# Fitting a minibinder to an MPN family protein

How can one small protein cover a surface that mixes oily side chains with acids and bases? Nonpolar groups favor burial, while charged groups need water or a suitable partner. This site, on a Mov34/MPN/PAD-1 family protein from Gammaproteobacteria, presents both.

Target, possibly one domain of the protein: MQELVLVAEDGTKVLIEAGALSPTLKYRQFETSSKEAGGILIGEYRGDDLRILSVTEPGELDQRSRCRFSRRSPHHQEAANKAWLSSDSIQTHIGDWHTHPQDYPLPSFLDYREWRKKLPQRPMLLVILGRKANWYGMWNGEVFINVTEYEY

Starting binder, 93 residues: MAKDKPLTEEEQVRILEEFSKSMLKAYEKYKETGDEEELERLLEKAKEKLIKKYVEGGEFSEKELRKFFAKIERLFAKFKKRGLLPPPTVLDL

In silico complex, binder last:
Amino acid sequence: MQELVLVAEDGTKVLIEAGALSPTLKYRQFETSSKEAGGILIGEYRGDDLRILSVTEPGELDQRSRCRFSRRSPHHQEAANKAWLSSDSIQTHIGDWHTHPQDYPLPSFLDYREWRKKLPQRPMLLVILGRKANWYGMWNGEVFINVTEYEY
Amino acid sequence: MAKDKPLTEEEQVRILEEFSKSMLKAYEKYKETGDEEELERLLEKAKEKLIKKYVEGGEFSEKELRKFFAKIERLFAKFKKRGLLPPPTVLDL
Repeated sequence: MQELVLVAEDGTKVLIEAGALSPTLKYRQFETSSKEAGGILIGEYRGDDLRILSVTEPGELDQRSRCRFSRRSPHHQEAANKAWLSSDSIQTHIGDWHTHPQDYPLPSFLDYREWRKKLPQRPMLLVILGRKANWYGMWNGEVFINVTEYEY
Repeated sequence: MAKDKPLTEEEQVRILEEFSKSMLKAYEKYKETGDEEELERLLEKAKEKLIKKYVEGGEFSEKELRKFFAKIERLFAKFKKRGLLPPPTVLDL
């Protein structure tokens, strides 16, 4: 995947590095029987802006069905901790991703409820992968705000 | 002999994960009270309890654990200086 720049309503910029989301593409729900997948985003805060570097992929203990993904595998937290320790606190858990079985996905009510419950009180990028397009949003630490793709 | 070897990356990650549970509770209280001295006391208490647990369990040397926690404290100070809370290492599953 090519590099992508997003701009949030509050002026925050998000750079998704080329290739950062590439591991997620194989989990898109093209088949009726496809299960939801998800993981975390790992990246850096750069001043007020975000830089997305990599993702985790589903593990064996994650709960997956056609309409639900629950993160249970320890490697997600292990990857975040490893990145933080090895980068001298620069890289961190900076967002979440999951898939929907729609061409043009939107978050469900359940997605918003779980995010409000679980997201840390700092900026987080949210990604939902559909079959033809992705949805992007941001949690600013307190509320959800819209983001749009920046055109060069 | 084996007790004095440096912590592996996997061991460091596991210790940090366990410590982070106490850390999140302390930060939740701090968010309500604003009492920085209490936050520091709670974090110090959680650290000493975890070191005691691992040393008594025979898993790790006290020297290597204290070296690791000193590193963790420096990294938290850097993260806090950037205005980022809570620490980035705890994910509720």

All structures and effects on binding here are computed judgments from a model, not measurements. Each round mutates the best design so far.

## Round 1: Q12R/V13R

Problem: In binder helix 1, Gln12 grazes target Leu85, and Val13 rests against target Glu78 and Lys82. What happens when both become arginine?

Solution: The variant ranks far lower and is dropped. The model cannot place it reliably, so contacts offer no explanation, and neither mutation can be blamed alone.

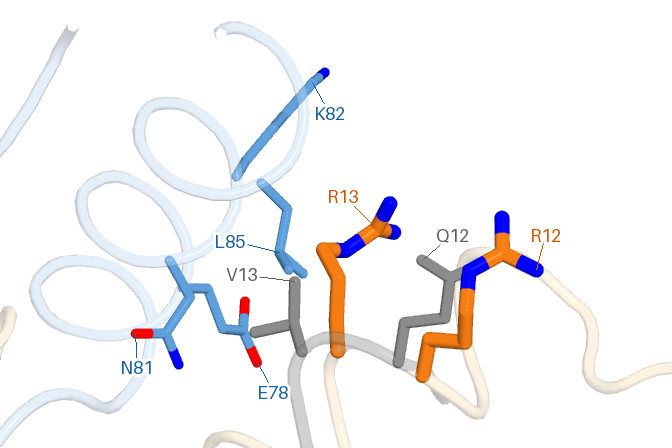
Q12R/V13R near target Glu78, Lys82 and Leu85, with old side chains gray, new ones orange and target residues blue. Throughout, dashed lines are the polar contacts of just the one model drawn; the discussion ignores those that don't recur across predictions.

## Round 2: L93A

Problem: Leu93 ends the binder's tail and leans on target Arg71. Does trimming it to alanine matter?

Solution: The ranking hardly moves, and leucine stays. Ala93 only brushes the target, but new tail contacts with target Lys118 and Arg122 may compensate.

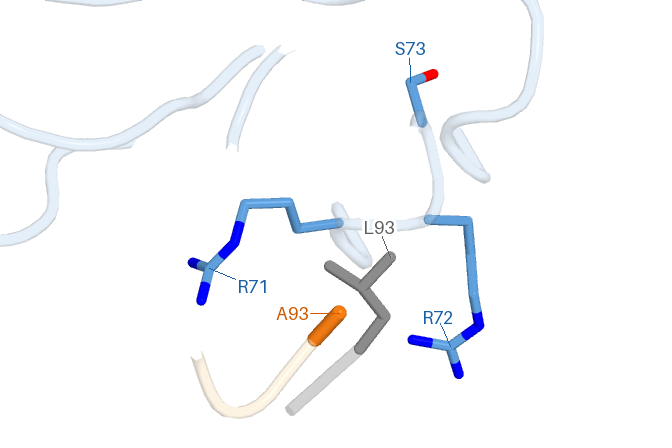
L93A beside target Arg71, Arg72 and Ser73.

## Round 3: L75Q

Problem: Leu75, in binder helix 3, nestles among target Trp84, Leu85, Asp88 and Ser89. How does polar glutamine fare there?

Solution: It is predicted to weaken binding and is discarded. Gln75 hydrogen-bonds to the backbone of target Trp84 but loses Leu85. The bond probably fails to repay the loss of leucine's nonpolar fit.

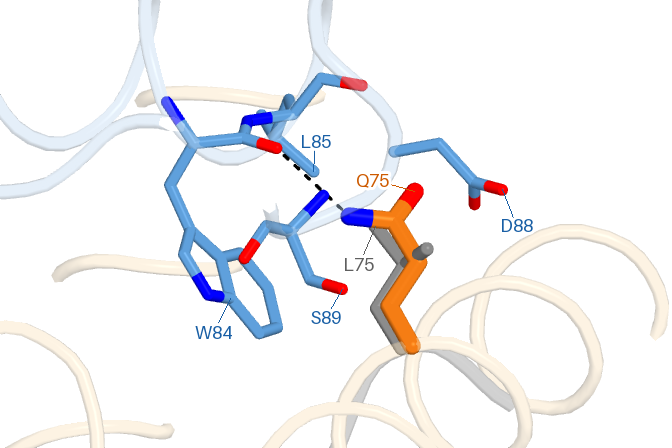
L75Q among target Trp84, Leu85, Asp88 and Ser89.

## Round 4: L75H

Problem: Binder Leu75 still touches those same target residues. What does histidine's ring do in its place?

Solution: It underperforms heavily in silico, so leucine remains. His75 keeps target Trp84 and hydrogen-bonds to Ser89, but loses Leu85 and Asp88, and binder helix 1 shifts its contacts. A flat, polar ring seems to fit poorly.

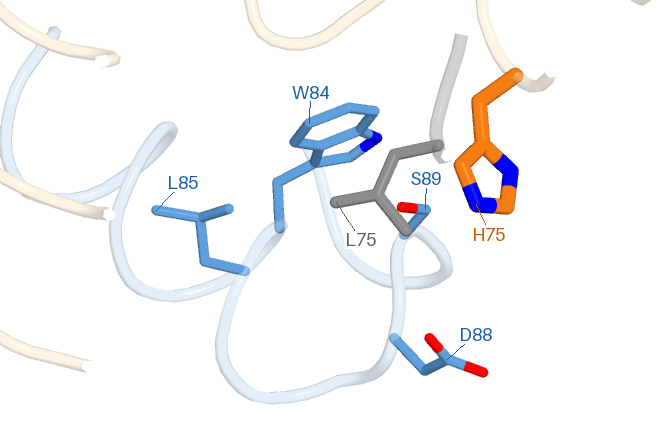
L75H among target Trp84, Leu85, Asp88 and Ser89.

## Round 5: E17K

Problem: Glu17, in binder helix 1, lies against target Gln77. What follows from reversing its charge?

Solution: Predicted binding is about the same, and glutamate stays. Lys17 keeps target Gln77 and adds a salt bridge to Glu78. Such pairs often gain little, because both charges must give up water.

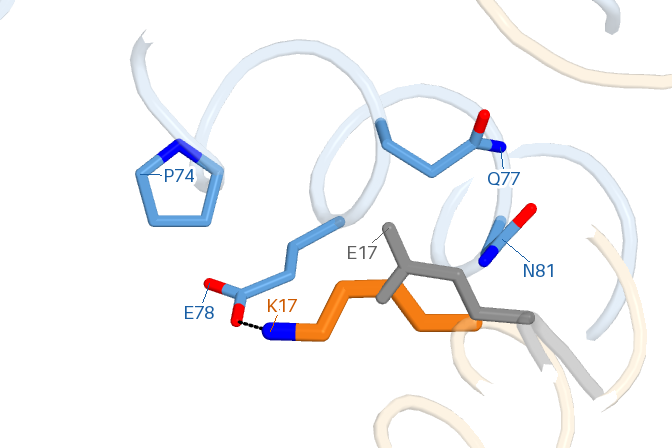
E17K near target Gln77, Glu78 and Asn81.

## Round 6: L91D

Problem: Leu91, in the binder's tail, only skims target Arg71 and Gln77. How does an acid do here?

Solution: The variant ranks about level and is set aside. Asp91 finds no lasting partner, and some helix contacts disappear. Leucine's side chain apparently contributes little.

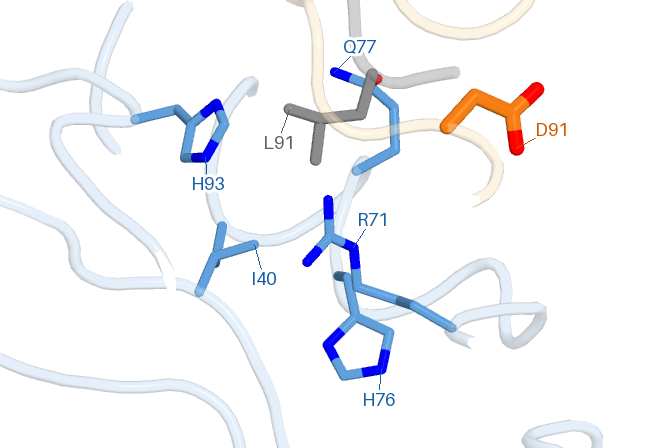
L91D near target Arg71, Gln77 and His93.

## Round 7: L91P

Problem: What if binder Leu91, with its slight hold on target Arg71 and Gln77, becomes proline?

Solution: This ranks higher and becomes the best design so far. Pro91 meets target Lys118, and its backbone hydrogen-bonds to Arg71. A compact, uncharged residue may let the tail settle closer.

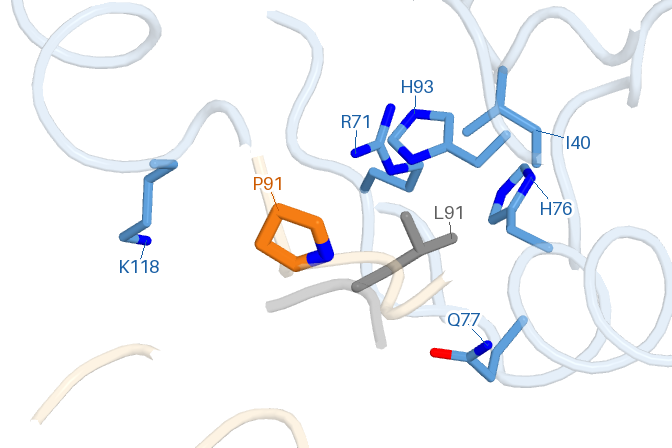
L91P near target Arg71, Gln77 and Lys118.

## Round 8: P91A

Problem: Binder Pro91 now touches target Arg71 and Lys118. What changes when alanine replaces it?

Solution: The two perform alike in silico, and proline is retained. Ala91 makes the same contacts, suggesting that compactness matters more than proline's rigidity.

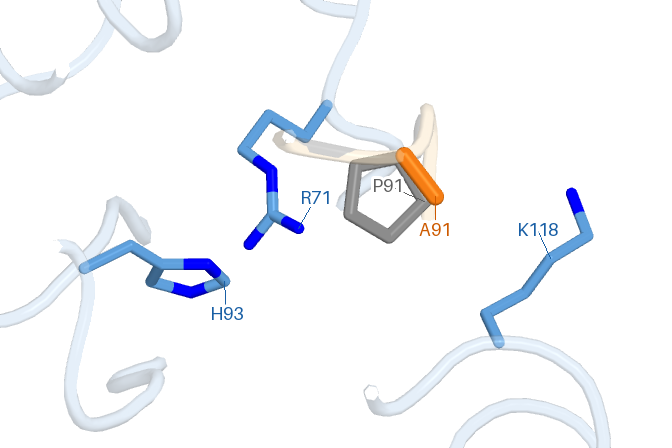
P91A beside target Arg71, His93 and Lys118.

## Round 9: F79M/R82F

Problem: In binder helix 3, Phe79 presses on target Thr92 and Arg122, while Arg82 hydrogen-bonds to the backbones of target Tyr45 and Ser89. How do methionine and phenylalanine compare?

Solution: The pair is predicted to weaken binding greatly and is dropped. Met79 contacts target Trp84 and Ser89 instead, and Phe82 has no stable partner. Lost aromatic packing, lost hydrogen bonds or both could be responsible.

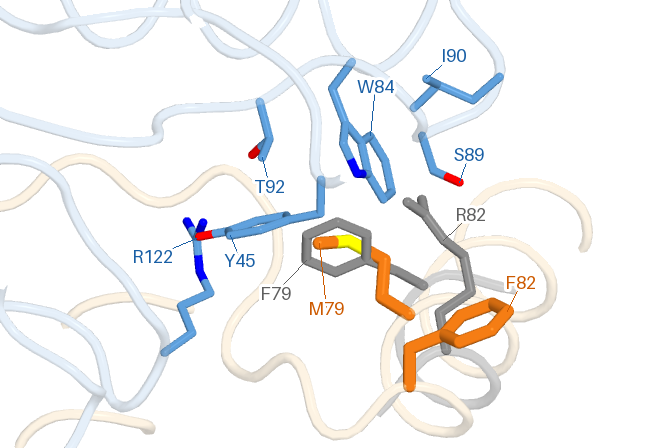
F79M/R82F near target Tyr45, Ser89, Thr92 and Arg122.

## Round 10: D92A

Problem: Asp92, in the binder's tail, touches target Arg72 and bonds through its own backbone to target Lys118. What does removing the acid do?

Solution: The ranking is essentially unchanged, so aspartate stays. Ala92 loses the Arg72 contact but keeps the backbone hydrogen bond, which may be what counts here.

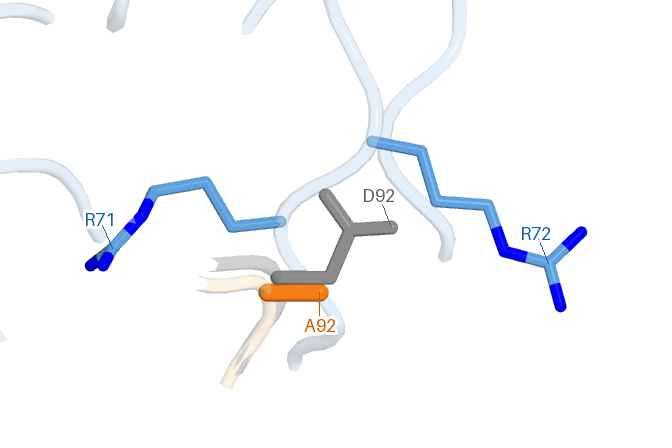
D92A beside target Arg71 and Arg72.

## Round 11: S20A/L93F

Problem: Ser20, in binder helix 1, lightly touches target Gln77 and Asn81. Binder Leu93 now sits among target Arg71, Glu114, Trp115 and Lys118, pairing backbones with Arg71. What comes of shrinking one and enlarging the other?

Solution: The variant ranks much lower and is discarded. No dependable bound arrangement emerges. Phenylalanine might crowd the tail's site, or serine's hydroxyl might be missed, but the effects cannot be separated.

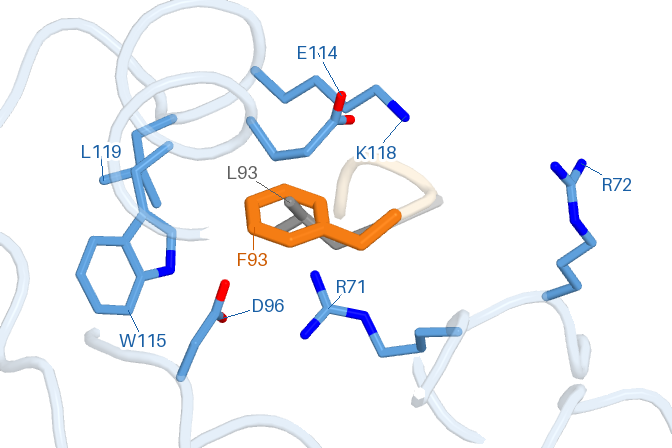
L93F among target Arg71, Glu114, Trp115 and Lys118.

## Round 12: F68Y/L75R

Problem: In binder helix 3, Phe68 covers target Leu85, and Leu75 meets target Trp84, Asp88 and Ser89. What do an added hydroxyl and a positive charge bring?

Solution: Together they underperform by a wide margin in silico, and neither is kept. The modelled complex is too uncertain to read. Earlier results at position 75 cast suspicion on arginine, though tyrosine may contribute.

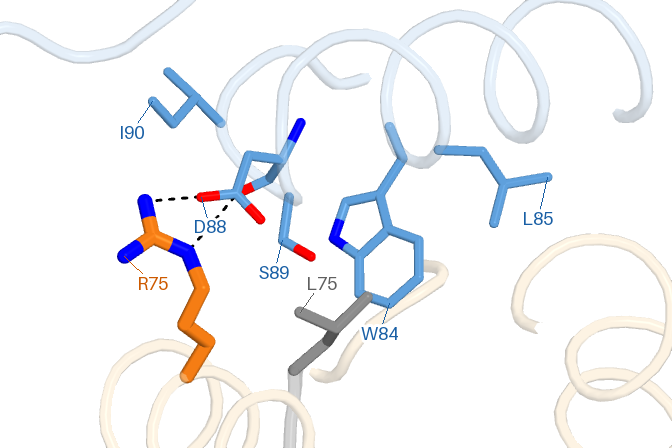
L75R near target Trp84, Asp88 and Ser89.

## Round 13: L75Y

Problem: How does tyrosine compare with binder Leu75 against target Trp84, Asp88 and Ser89?

Solution: Predicted binding weakens sharply, and leucine stays. Tyr75 hydrogen-bonds to target Trp84 but loses Asp88, while binder Phe76 comes off Trp84. The bulky, polar-tipped ring probably disturbs the surrounding fit.

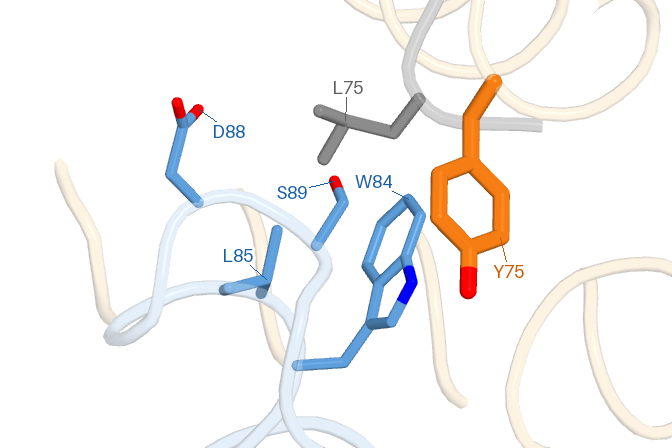
L75Y among target Trp84, Leu85, Asp88 and Ser89.

## Round 14: P86F/P87G

Problem: In the binder's tail, Pro86 touches target Pro120 and bonds through its backbone to target Arg122, which binder Pro87 just reaches. What if phenylalanine and glycine replace them?

Solution: The pair outperforms the best design so far in silico and is carried forward. Phe86 spans target Pro120 and Gln121. The backbones of binder Leu85 and Gly87 hydrogen-bond to target Arg122, and that of binder Thr89 to target His93, although binder Leu93 loses its backbone pairing. A broader side chain and a more flexible neighbor may both help.

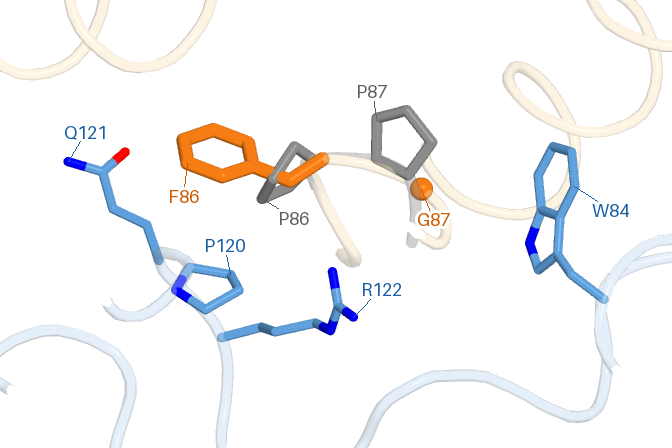
P86F/P87G near target Pro120, Gln121 and Arg122.

## Round 15: E17T

Problem: Binder Glu17 now rests against target Glu78, another acid. How does threonine fare in this helix position?

Solution: It is predicted to strengthen binding and is kept. Thr17 contacts target Gln77 and Glu78 and hydrogen-bonds to Asn81, while binder Leu93 regains its backbone pairing. Relief of repulsion may help, but lysine's neutral result in an earlier design suggests that threonine's short, polar side chain also matters.

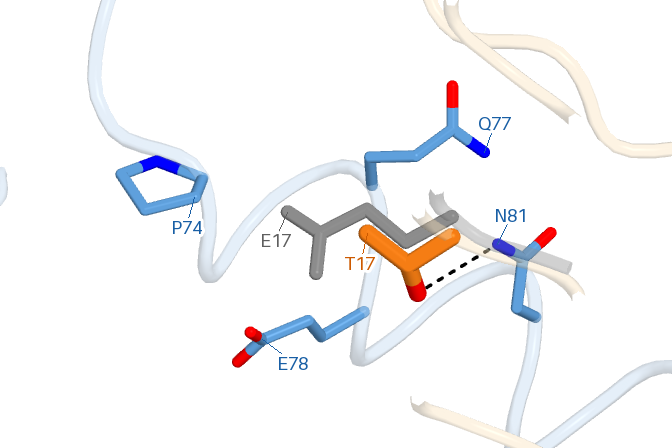
E17T near target Gln77, Glu78 and Asn81.

## The resulting design: E17T/P86F/P87G/L91P

The overall best design ranks far higher than the start, with a confidently predicted interface.

Its sequence: MAKDKPLTEEEQVRILTEFSKSMLKAYEKYKETGDEEELERLLEKAKEKLIKKYVEGGEFSEKELRKFFAKIERLFAKFKKRGLLFGPTVPDL

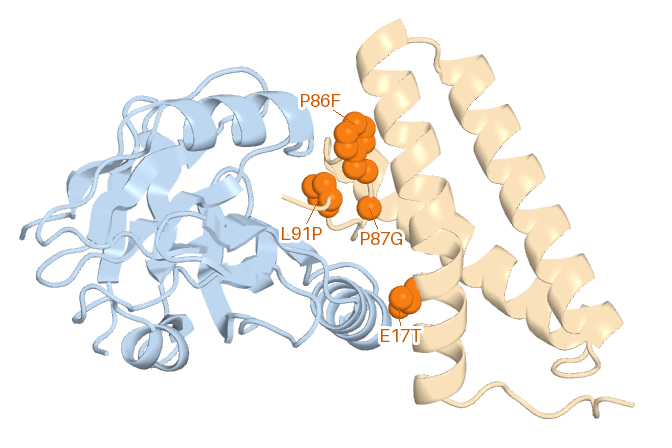
The whole complex, with the target pale blue, the binder pale orange and the side chains of E17T/P86F/P87G/L91P as orange spheres.

## What this target wants

The predictions favor nonpolar cover for target Trp84 and Leu85, supplied by binder Leu16, Phe68, Leu75 and Phe76. At position 75, leucine outranks glutamine, histidine and tyrosine, even though each adds a hydrogen bond. Nearby, binder Lys78 pairs with target Asp88, and binder Phe79 and Arg82 appear worth preserving together.

On binder helix 1, the models favor a short, polar threonine at position 17, facing target Asn81, and disfavor paired arginines at 12 and 13.

In the binder's tail, they favor residues that let the backbone hydrogen-bond to target Arg71, His93, Lys118 and Arg122: proline or alanine at 91, and Phe86 together with Gly87. The acid at binder position 92 appears optional, while the combinations S20A/L93F and F68Y/L75R are predicted to be costly.